Client: The target is a Tox-REase-7 domain-containing protein from Skermanella stibiiresistens, possibly just one domain of it: MTVSLNKRFGDAFEAAALSAIRSVVKKTRSYSHALRRITYPDARTDTFLAEVKSGAEVTLTPQIAAQLSIAKEEGLLYYLVVNMQTQVAPEVLARISSHAPSGAEGVAKGMVVRFETSSGKFFRY

My starting design is an antibody Fv: VH: QVQLKESGPGLVAPSQSLSITCTVSGFSLFFFTVNWVRQPPGKGLEWLGMILQDGDTAYNSALKSRLSISKDNSKSQVFLKMNSLHTDDTARYYCARLSRSPENYWGQGTTLTVSS VL: DIQMTQSPASLSASVGETVTITCRASGNGDINVAWYQQKQGKSPQLLVYYTSKLKDGVPSRFSGSGSGTQYSLKINSLQPEDFGSYYCQHQNYYTVTFGGGTKLEIK

Folding the sequences together gives this model.
């Protein structure tokens, strides 16, 4: 059951990554006013939103677009957390920058990081 | 369990430089800002500066010319450097993970004495 | 940057009394204020965040309030364990500011 195994593998990766962040981890209903869309980021704090993806590739889905919009609207950093082998599409990378100025159109201030479950460590993408 | 622990030299002569290391555990420096705060004996708390998640820094403007904060995410360490020490820099030095939410964690602090 | 002027600098009170510590903020508009307790020889401990919310485990005799430029910490029915120093604090993205502190002594 490839889909079922992928979901279990993804859920385990997500749980390990969120535990290693060591924050109050709570999926919280979040709303993008610009996109008129509700989303539930994997983590939300007073300073950041985080989304954990374990698949082979991450593309700009409506979920990620809404989360980027919410981060900009609310002045939060956006974290995209991926495994050591995940490839993040250039269009997603272009929308996340540690150097994004306030008000930069289409770009959220944030970071793409890799999480290695075997070590419990994060790395720059 | 979130922990922060400061380690420093204890005693330093005037005009020398201070280096203090904050070692963190239970959280990743990729996701959280760390602050430095000091407290002279019998006095109040004085914020020194911070290092943000992306490595950007901000400093107390009165001390900015003498301060440098850096970090190594892979070692879970934050570094405070202060140049041109004077006796007025004698204080307990804390690193802390501060936020507007109730998630608020302080190290035990380390004492620096500046004396000839 | 917002400056926080805290008063009084010291305060003596008896067990069972109610005391109020204040902070005046230099800016315009509402801010969010945190209050810390610091016992002798210990690190500061958070009591109140977002001006009026008690951290879990803090006794209900503590309360925070305020708006605009004026913020207060009130301690009802003082207990012997309440003596120590108290600090208000504000922060924004790039700055943390503490009040000057209040030393609370129990008569």
């Amino acid at each position: 059951m490839t889909v079922s195994l992928n979901k279990r593998f993804g859920d385990a990766f997500e749980a390990a990554a969120l535990s290693a962040i060591r924050s109050v981890v709570k999926k919280t209903r979040s709303y993008s006013h610009a996109l008129r869309r509700i989303t539930y980021p994997d983590a939300r704090t007073d300073t950041f939103l985080a989304e954990v993806k374990s698949g082979a590739e991450v593309t700009l889905t409506p979920q990620i677009a809404a989360q980027l919009s919410i981060a900009k609207e609310e002045g939060l950093l956006y974290y995209l957390v991926v495994n050591m082998q995940t490839q993040v599409a250039p269009e997603v990378l272009a929308r996340i920058s540690s150097h994004a100025p306030s008000g930069a159109e289409g770009v959220a201030k944030g970071m793409v990081v890799r999480f290695e479950t075997s070590s419990g460590k994060f790395f720059r993408y | 369990q979130v922990q922060l622990k400061e380690s420093g030299p204890g005693l330093v002569a005037p005009s020398q430089s201070l280096s203090i290391t904050c070692t963190v555990s239970g959280f990743s420096l990729f996701f959280f800002t760390v602050n430095w705060v000091r407290q002279p004996p019998g006095k109040g708390l004085e914020w020194l500066g911070m290092i943000l998640q992306d490595g950007d820094t901000a400093y107390n403007s009165a001390l900015k010319s003498r301060l440098s904060i850096s970090k190594d995410n892979s070692k879970s360490q934050v570094f405070l450097k202060m140049n041109s020490l004077h006796t007025d820099d004698t204080a307990r030095y804390y690193c802390a993970r501060l936020s507007r939410s109730p998630e608020n964690y302080w190290g035990q602090g380390t004492t620096l004495t500046v004396s000839s | 940057d917002i400056q926080m002027t805290q008063s009084p600098a010291s305060l003596s009170a008896s067990v069972g009394e109610t005391v109020t510590i204040t902070c005046r903020a230099s800016g315009n508009g509402d801010i969010n204020v945190a209050w810390y307790q610091q016992k002798q020889g210990k690190s500061p401990q958070l009591l109140v965040y977002y001006t009026s919310k008690l951290k879990d485990g803090v006794p209900s005799r503590f309360s925070g309030s305020g708006s605009g430029t004026q913020y207060s910490l009130k301690i009802n029915s003082l207990q012997p364990e309440d003596f120590g120093s108290y600090y208000c604090q504000h922060q924004n993205y790039y700055t943390v500011t503490f009040g000057g502190g209040t030393k609370l002594e129990i008569k």

How does it sit?

Consultant: The structures and outcomes here are all computed, not measured in an assay. Numbering runs sequentially along each chain, with no antibody scheme.

Most contacts come from CDR-H1. Heavy-chain F31 nestles among target I21, F48, Y79, V81 and F122. Heavy-chain F30 lies against target M111, V113, F122, F123 and R124, with a backbone hydrogen bond to target Y79, while heavy-chain F32 meets target I21 and F48. In CDR-H2, heavy-chain Q53 rests on target L77 and Y79. In CDR-H3, heavy-chain R100 and S101 make backbone hydrogen bonds to target D46.

Client: What does heavy-chain P to T at position 102 do?

Consultant: Predicted binding is about the same, so proline stays. Neither residue keeps contact with the target from this CDR-H3 position, which probably explains the indifference.

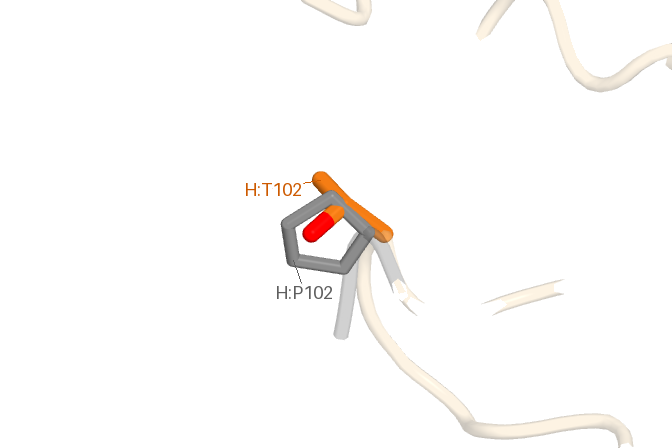
Heavy-chain P to T at position 102, with the old side chain gray and the new one orange; target residues, otherwise blue, are too distant to appear. In every panel, a dashed line is a polar contact in that particular model; a bond that most other predictions lack is treated as absent in the text.

Client: What about heavy-chain F to Y at position 30 with S to L at position 99?

Consultant: This variant is predicted to bind worse and is dropped. It adds a hydroxyl to a well-packed ring and enlarges a CDR-H3 serine that only grazes target D46. The variant cannot be placed reliably on the target, so its contacts cannot tell us which mutation matters.

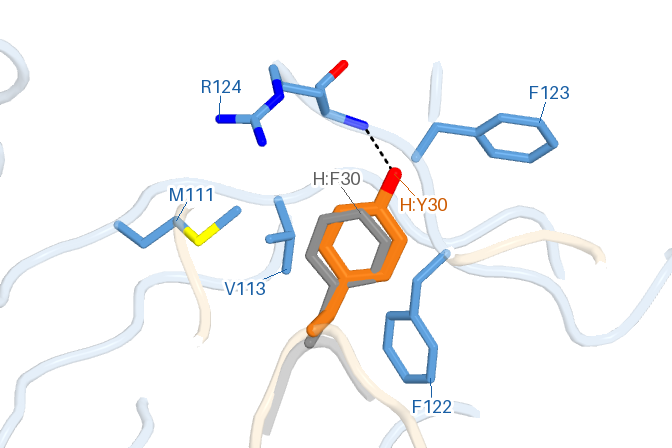
Heavy-chain F to Y at position 30, with target M111, V113, F122, F123 and R124.

Client: And heavy-chain G to N at position 26 with F to D at position 32?

Consultant: The pair is predicted to bind worse, so neither is kept. Heavy-chain N26 makes a backbone hydrogen bond to target R22, which glycine only brushes, but heavy-chain D32 loses the ring's packing against target I21 and F48. New contacts elsewhere, including heavy-chain R100 with those same two residues, do not compensate. Putting a carboxylate beside a hydrophobic patch is a plausible cost, though the mutations are not separated.

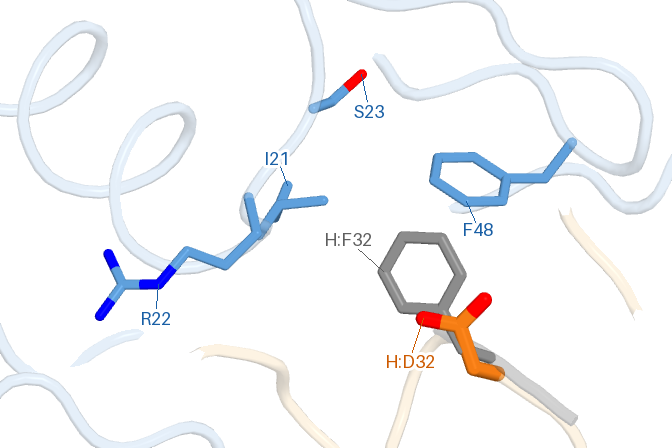
Heavy-chain F to D at position 32, with target I21, R22, S23 and F48.

Client: How about heavy-chain F to W at position 31 with F to V at position 32?

Consultant: It is predicted to bind far worse, and the starting design stands. No dependable pose emerges. Tryptophan may crowd the hydrophobic pocket around heavy-chain F31, and valine may be too short to reach target I21 and F48. Either or both could be responsible.

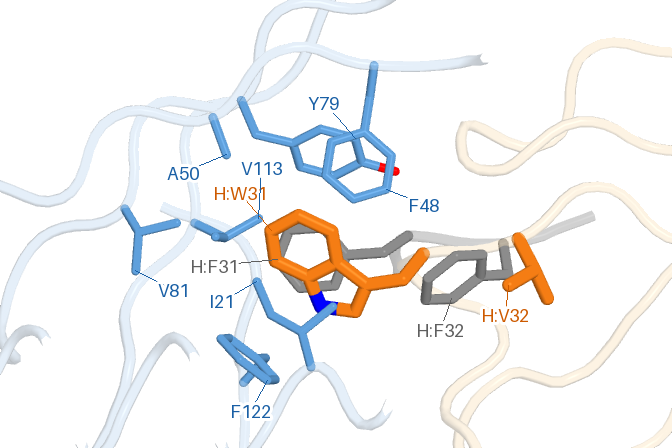
Heavy-chain F to W at position 31 and F to V at position 32, with target residues including I21, F48, Y79, V81 and F122.

Client: Suppose heavy-chain F to Y at position 30 comes with S to R at position 99?

Consultant: That combination is predicted to bind far worse and is discarded. Again there is no trustworthy pose. Both variants with heavy-chain Y30 also replace the small serine near target D46 with something bulkier, so the hydroxyl's effect cannot be told apart from crowding at heavy-chain position 99.

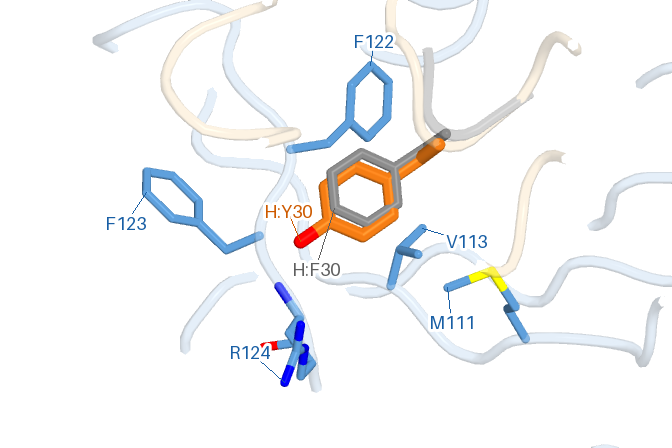
Heavy-chain F to Y at position 30, beside target M111, V113, F122, F123 and R124.

Client: What happens with heavy-chain D to Q at position 54?

Consultant: This variant is predicted to bind better and becomes the best design so far. The CDR-H2 aspartate only skims target S98, K109, M111 and R124. Glutamine hydrogen-bonds to the backbone of target K109 and leans on target M111, suggesting that a longer, uncharged side chain suits this partly nonpolar spot. Light-chain Y93 and Y94 also gain packing on target A104 and V107 respectively, while heavy-chain F32 loses target I21.

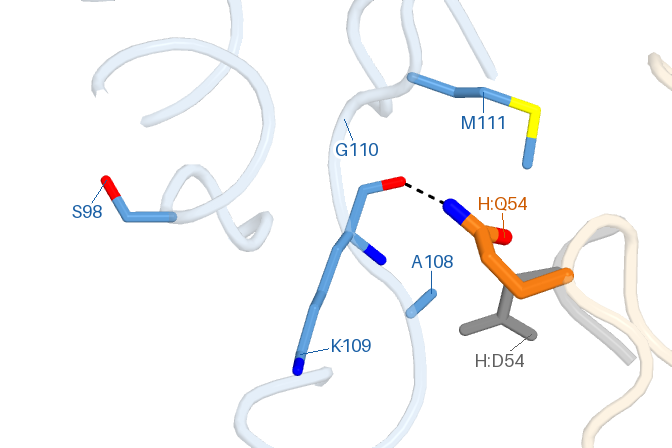
Heavy-chain D to Q at position 54, with target S98, A108, K109, G110 and M111.

Client: From there, what about heavy-chain F to Y at position 32 with light-chain Y to K at position 93?

Consultant: The result is predicted to bind better, and both mutations carry forward. Heavy-chain Y32 keeps the ring against target F48 and adds a hydrogen bond to the backbone of target I21. In CDR-L3, light-chain K93 has no lasting contact, giving up tyrosine's hydrogen bond to the backbone of target G75 and its packing on target P101 and A104. The new heavy-chain bond may outweigh those losses, but neither mutation is tested alone.

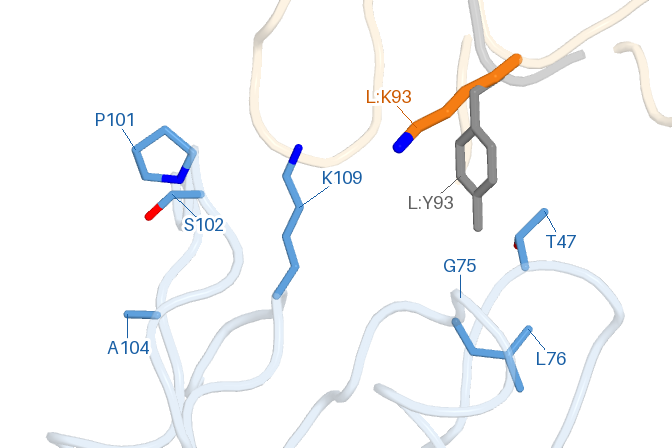
Light-chain Y to K at position 93, with target residues including G75, P101 and A104.

Client: And heavy-chain Q to L at position 54?

Consultant: It is predicted to bind about as well as the best design so far, so glutamine remains. In that design, heavy-chain Q54 rests against target K109, whereas leucine spreads across target K109, G110 and M111. The broader contact brings no clear benefit here, and the contacts do not explain why.

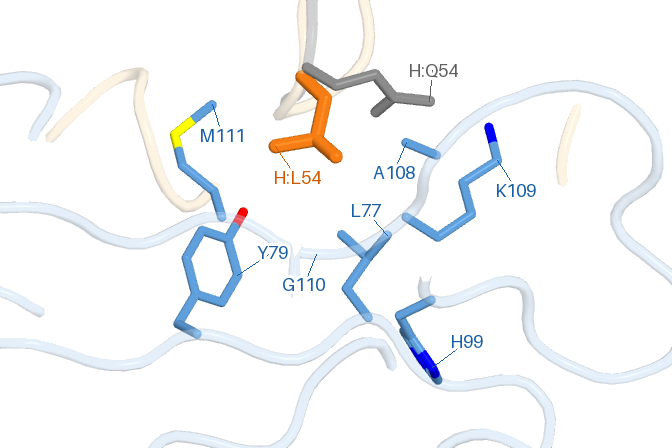
Heavy-chain Q to L at position 54, with target residues including L77, K109, G110 and M111.

Client: What about heavy-chain D to I at position 56 with light-chain K to N at position 93?

Consultant: This one is predicted to bind worse and is set aside. Heavy-chain D56 lies just within reach of target H99 and K109, while isoleucine settles against target V107. Light-chain N93 brushes target A104, where lysine has no regular partner. Losing a negative charge near target K109 may cost more than the packing returns, although the light-chain mutation could contribute.

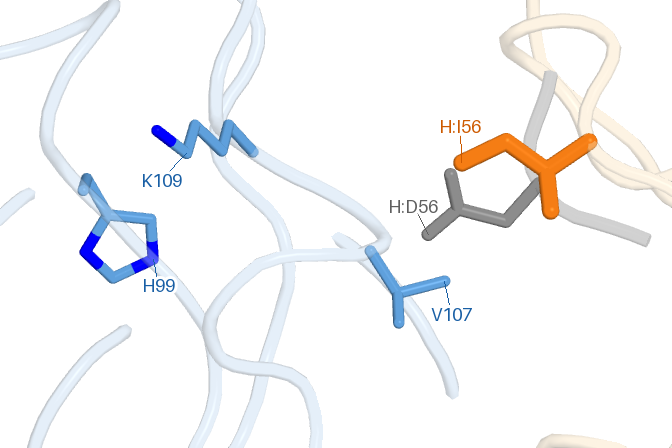
Heavy-chain D to I at position 56, with target H99, V107 and K109.

Client: How does heavy-chain F to Y at position 30 fare with Q to L at position 54?

Consultant: The variant is predicted to bind better, making it the best design so far. Heavy-chain Y30 retains the phenylalanine's contacts and adds a hydrogen bond to the backbone of target R124. Heavy-chain L54 extends from glutamine's contact with target K109 to target L77, S98, G110 and M111.

Since leucine alone changes little, the tyrosine probably supplies the gain, perhaps in cooperation with it. That also casts suspicion on heavy-chain position 99 in the earlier Y30 variants, though their background differs.

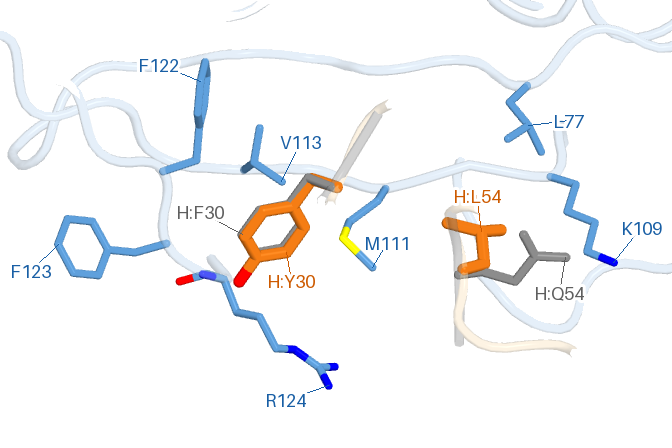
Heavy-chain F to Y at position 30 and Q to L at position 54, with target residues including L77, K109, M111 and R124.

Client: What does heavy-chain F to Y at position 31 do?

Consultant: With it, the design is predicted to bind far worse, so phenylalanine stays. Heavy-chain F31 is surrounded by target I21, F48, Y79, V81 and F122, and the tyrosine variant finds no reliable placement. The pocket probably lacks either room or a hydrogen-bond partner for the hydroxyl, whereas the neighbouring tyrosines each reach the target backbone.

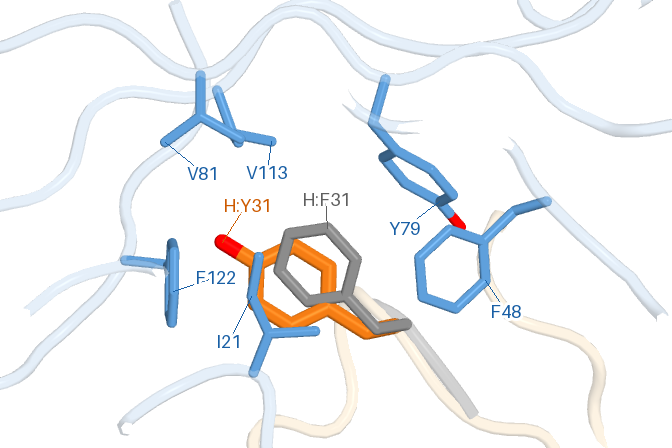
Heavy-chain F to Y at position 31, overlaid on the earlier design's pose, with target I21, F48, Y79, V81, V113 and F122.

Client: And heavy-chain Y to S at position 30 with S to K at position 99?

Consultant: Predicted binding is far worse, and neither mutation is kept. The pose is uncertain, but serine could hardly cover the ring's footprint on target M111, V113 and F122 through R124. Lysine also adds bulk at heavy-chain position 99, so the cause remains ambiguous.

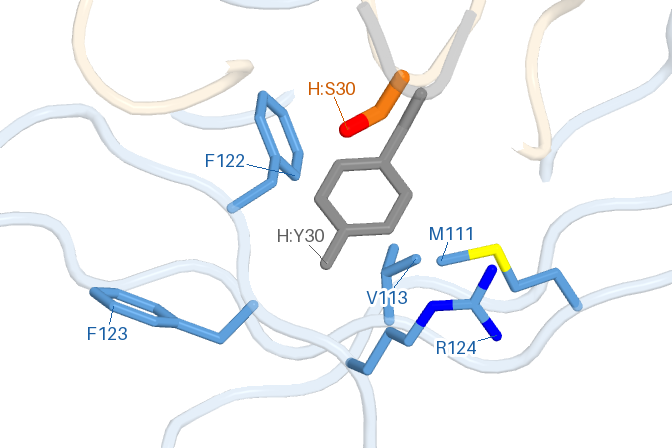
Heavy-chain Y to S at position 30, with target M111, V113, F122, F123 and R124.

Client: How about heavy-chain F to V at position 31?

Consultant: This variant is predicted to bind far worse and is dropped. It has no credible pose to inspect. Valine is hydrophobic but short and branched, and probably leaves much of the phenylalanine's pocket empty. Alongside the tyrosine and tryptophan variants, this suggests that shape matters as well as hydrophobicity.

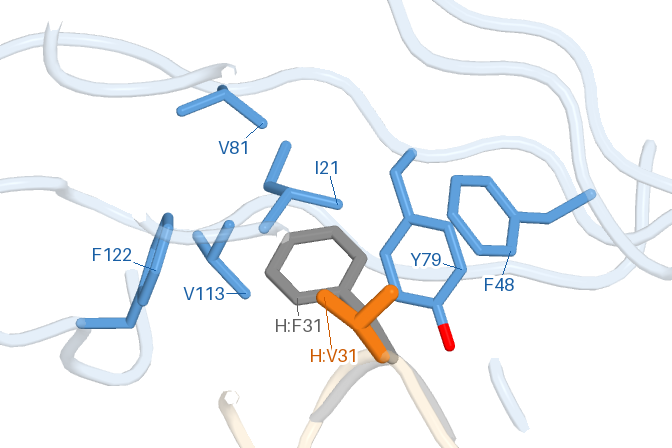
Heavy-chain F to V at position 31, overlaid on the earlier design's pose, with target I21, F48, Y79, V81, V113 and F122.

Client: What happens with heavy-chain R to Y at position 100?

Consultant: It is predicted to bind far worse, so arginine is retained. In the best design so far, heavy-chain R100 only grazes target D46, and tyrosine holds no contact. Heavy-chain Y32 gains a hydrogen bond to the backbone of target R22, while heavy-chain L54 loses target L77 and S98. Lost charge attraction or a shifted pose may contribute, but these contacts do not fully explain so large a drop.

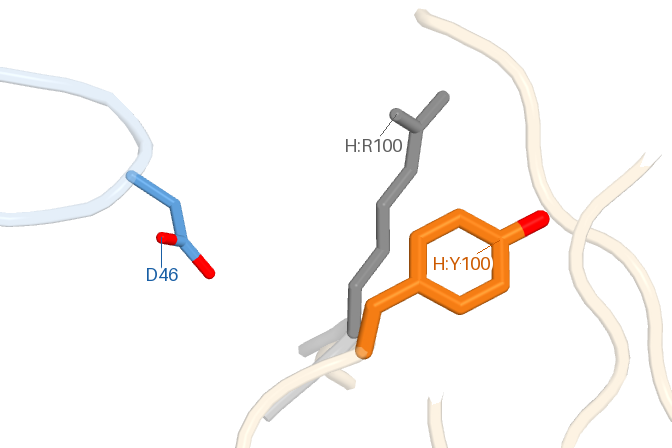
Heavy-chain R to Y at position 100, with target D46.

Client: Which design is best overall?

Consultant: It carries heavy-chain Y30, Y32 and L54 with light-chain K93: VH: QVQLKESGPGLVAPSQSLSITCTVSGFSLYFYTVNWVRQPPGKGLEWLGMILQLGDTAYNSALKSRLSISKDNSKSQVFLKMNSLHTDDTARYYCARLSRSPENYWGQGTTLTVSS VL: DIQMTQSPASLSASVGETVTITCRASGNGDINVAWYQQKQGKSPQLLVYYTSKLKDGVPSRFSGSGSGTQYSLKINSLQPEDFGSYYCQHQNKYTVTFGGGTKLEIK

It is predicted to bind far better than the start, and its interface is modelled with confidence.

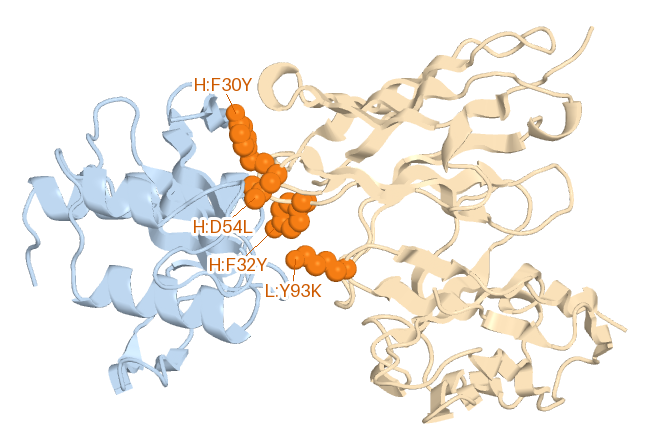
The whole final complex, with the target pale blue, the binder pale orange and side chains that differ from the start as orange spheres.

Client: So what does this target want from a binder?

Consultant: The predictions favor an aromatic CDR-H1, with heavy-chain F31 filling the hydrophobic pocket and heavy-chain Y30 and Y32 packing beside it while bonding to the target backbone. At heavy-chain position 54, they favor an uncharged side chain reaching target K109 and M111. They also support keeping heavy-chain R100, along with heavy-chain D56, which forms a salt bridge with target K109 in the final model.

They argue against resizing heavy-chain F31 or giving it a hydroxyl. More tentatively, because those mutations come in pairs, they discourage removing the rings at heavy-chain positions 30 and 32 or enlarging heavy-chain S99.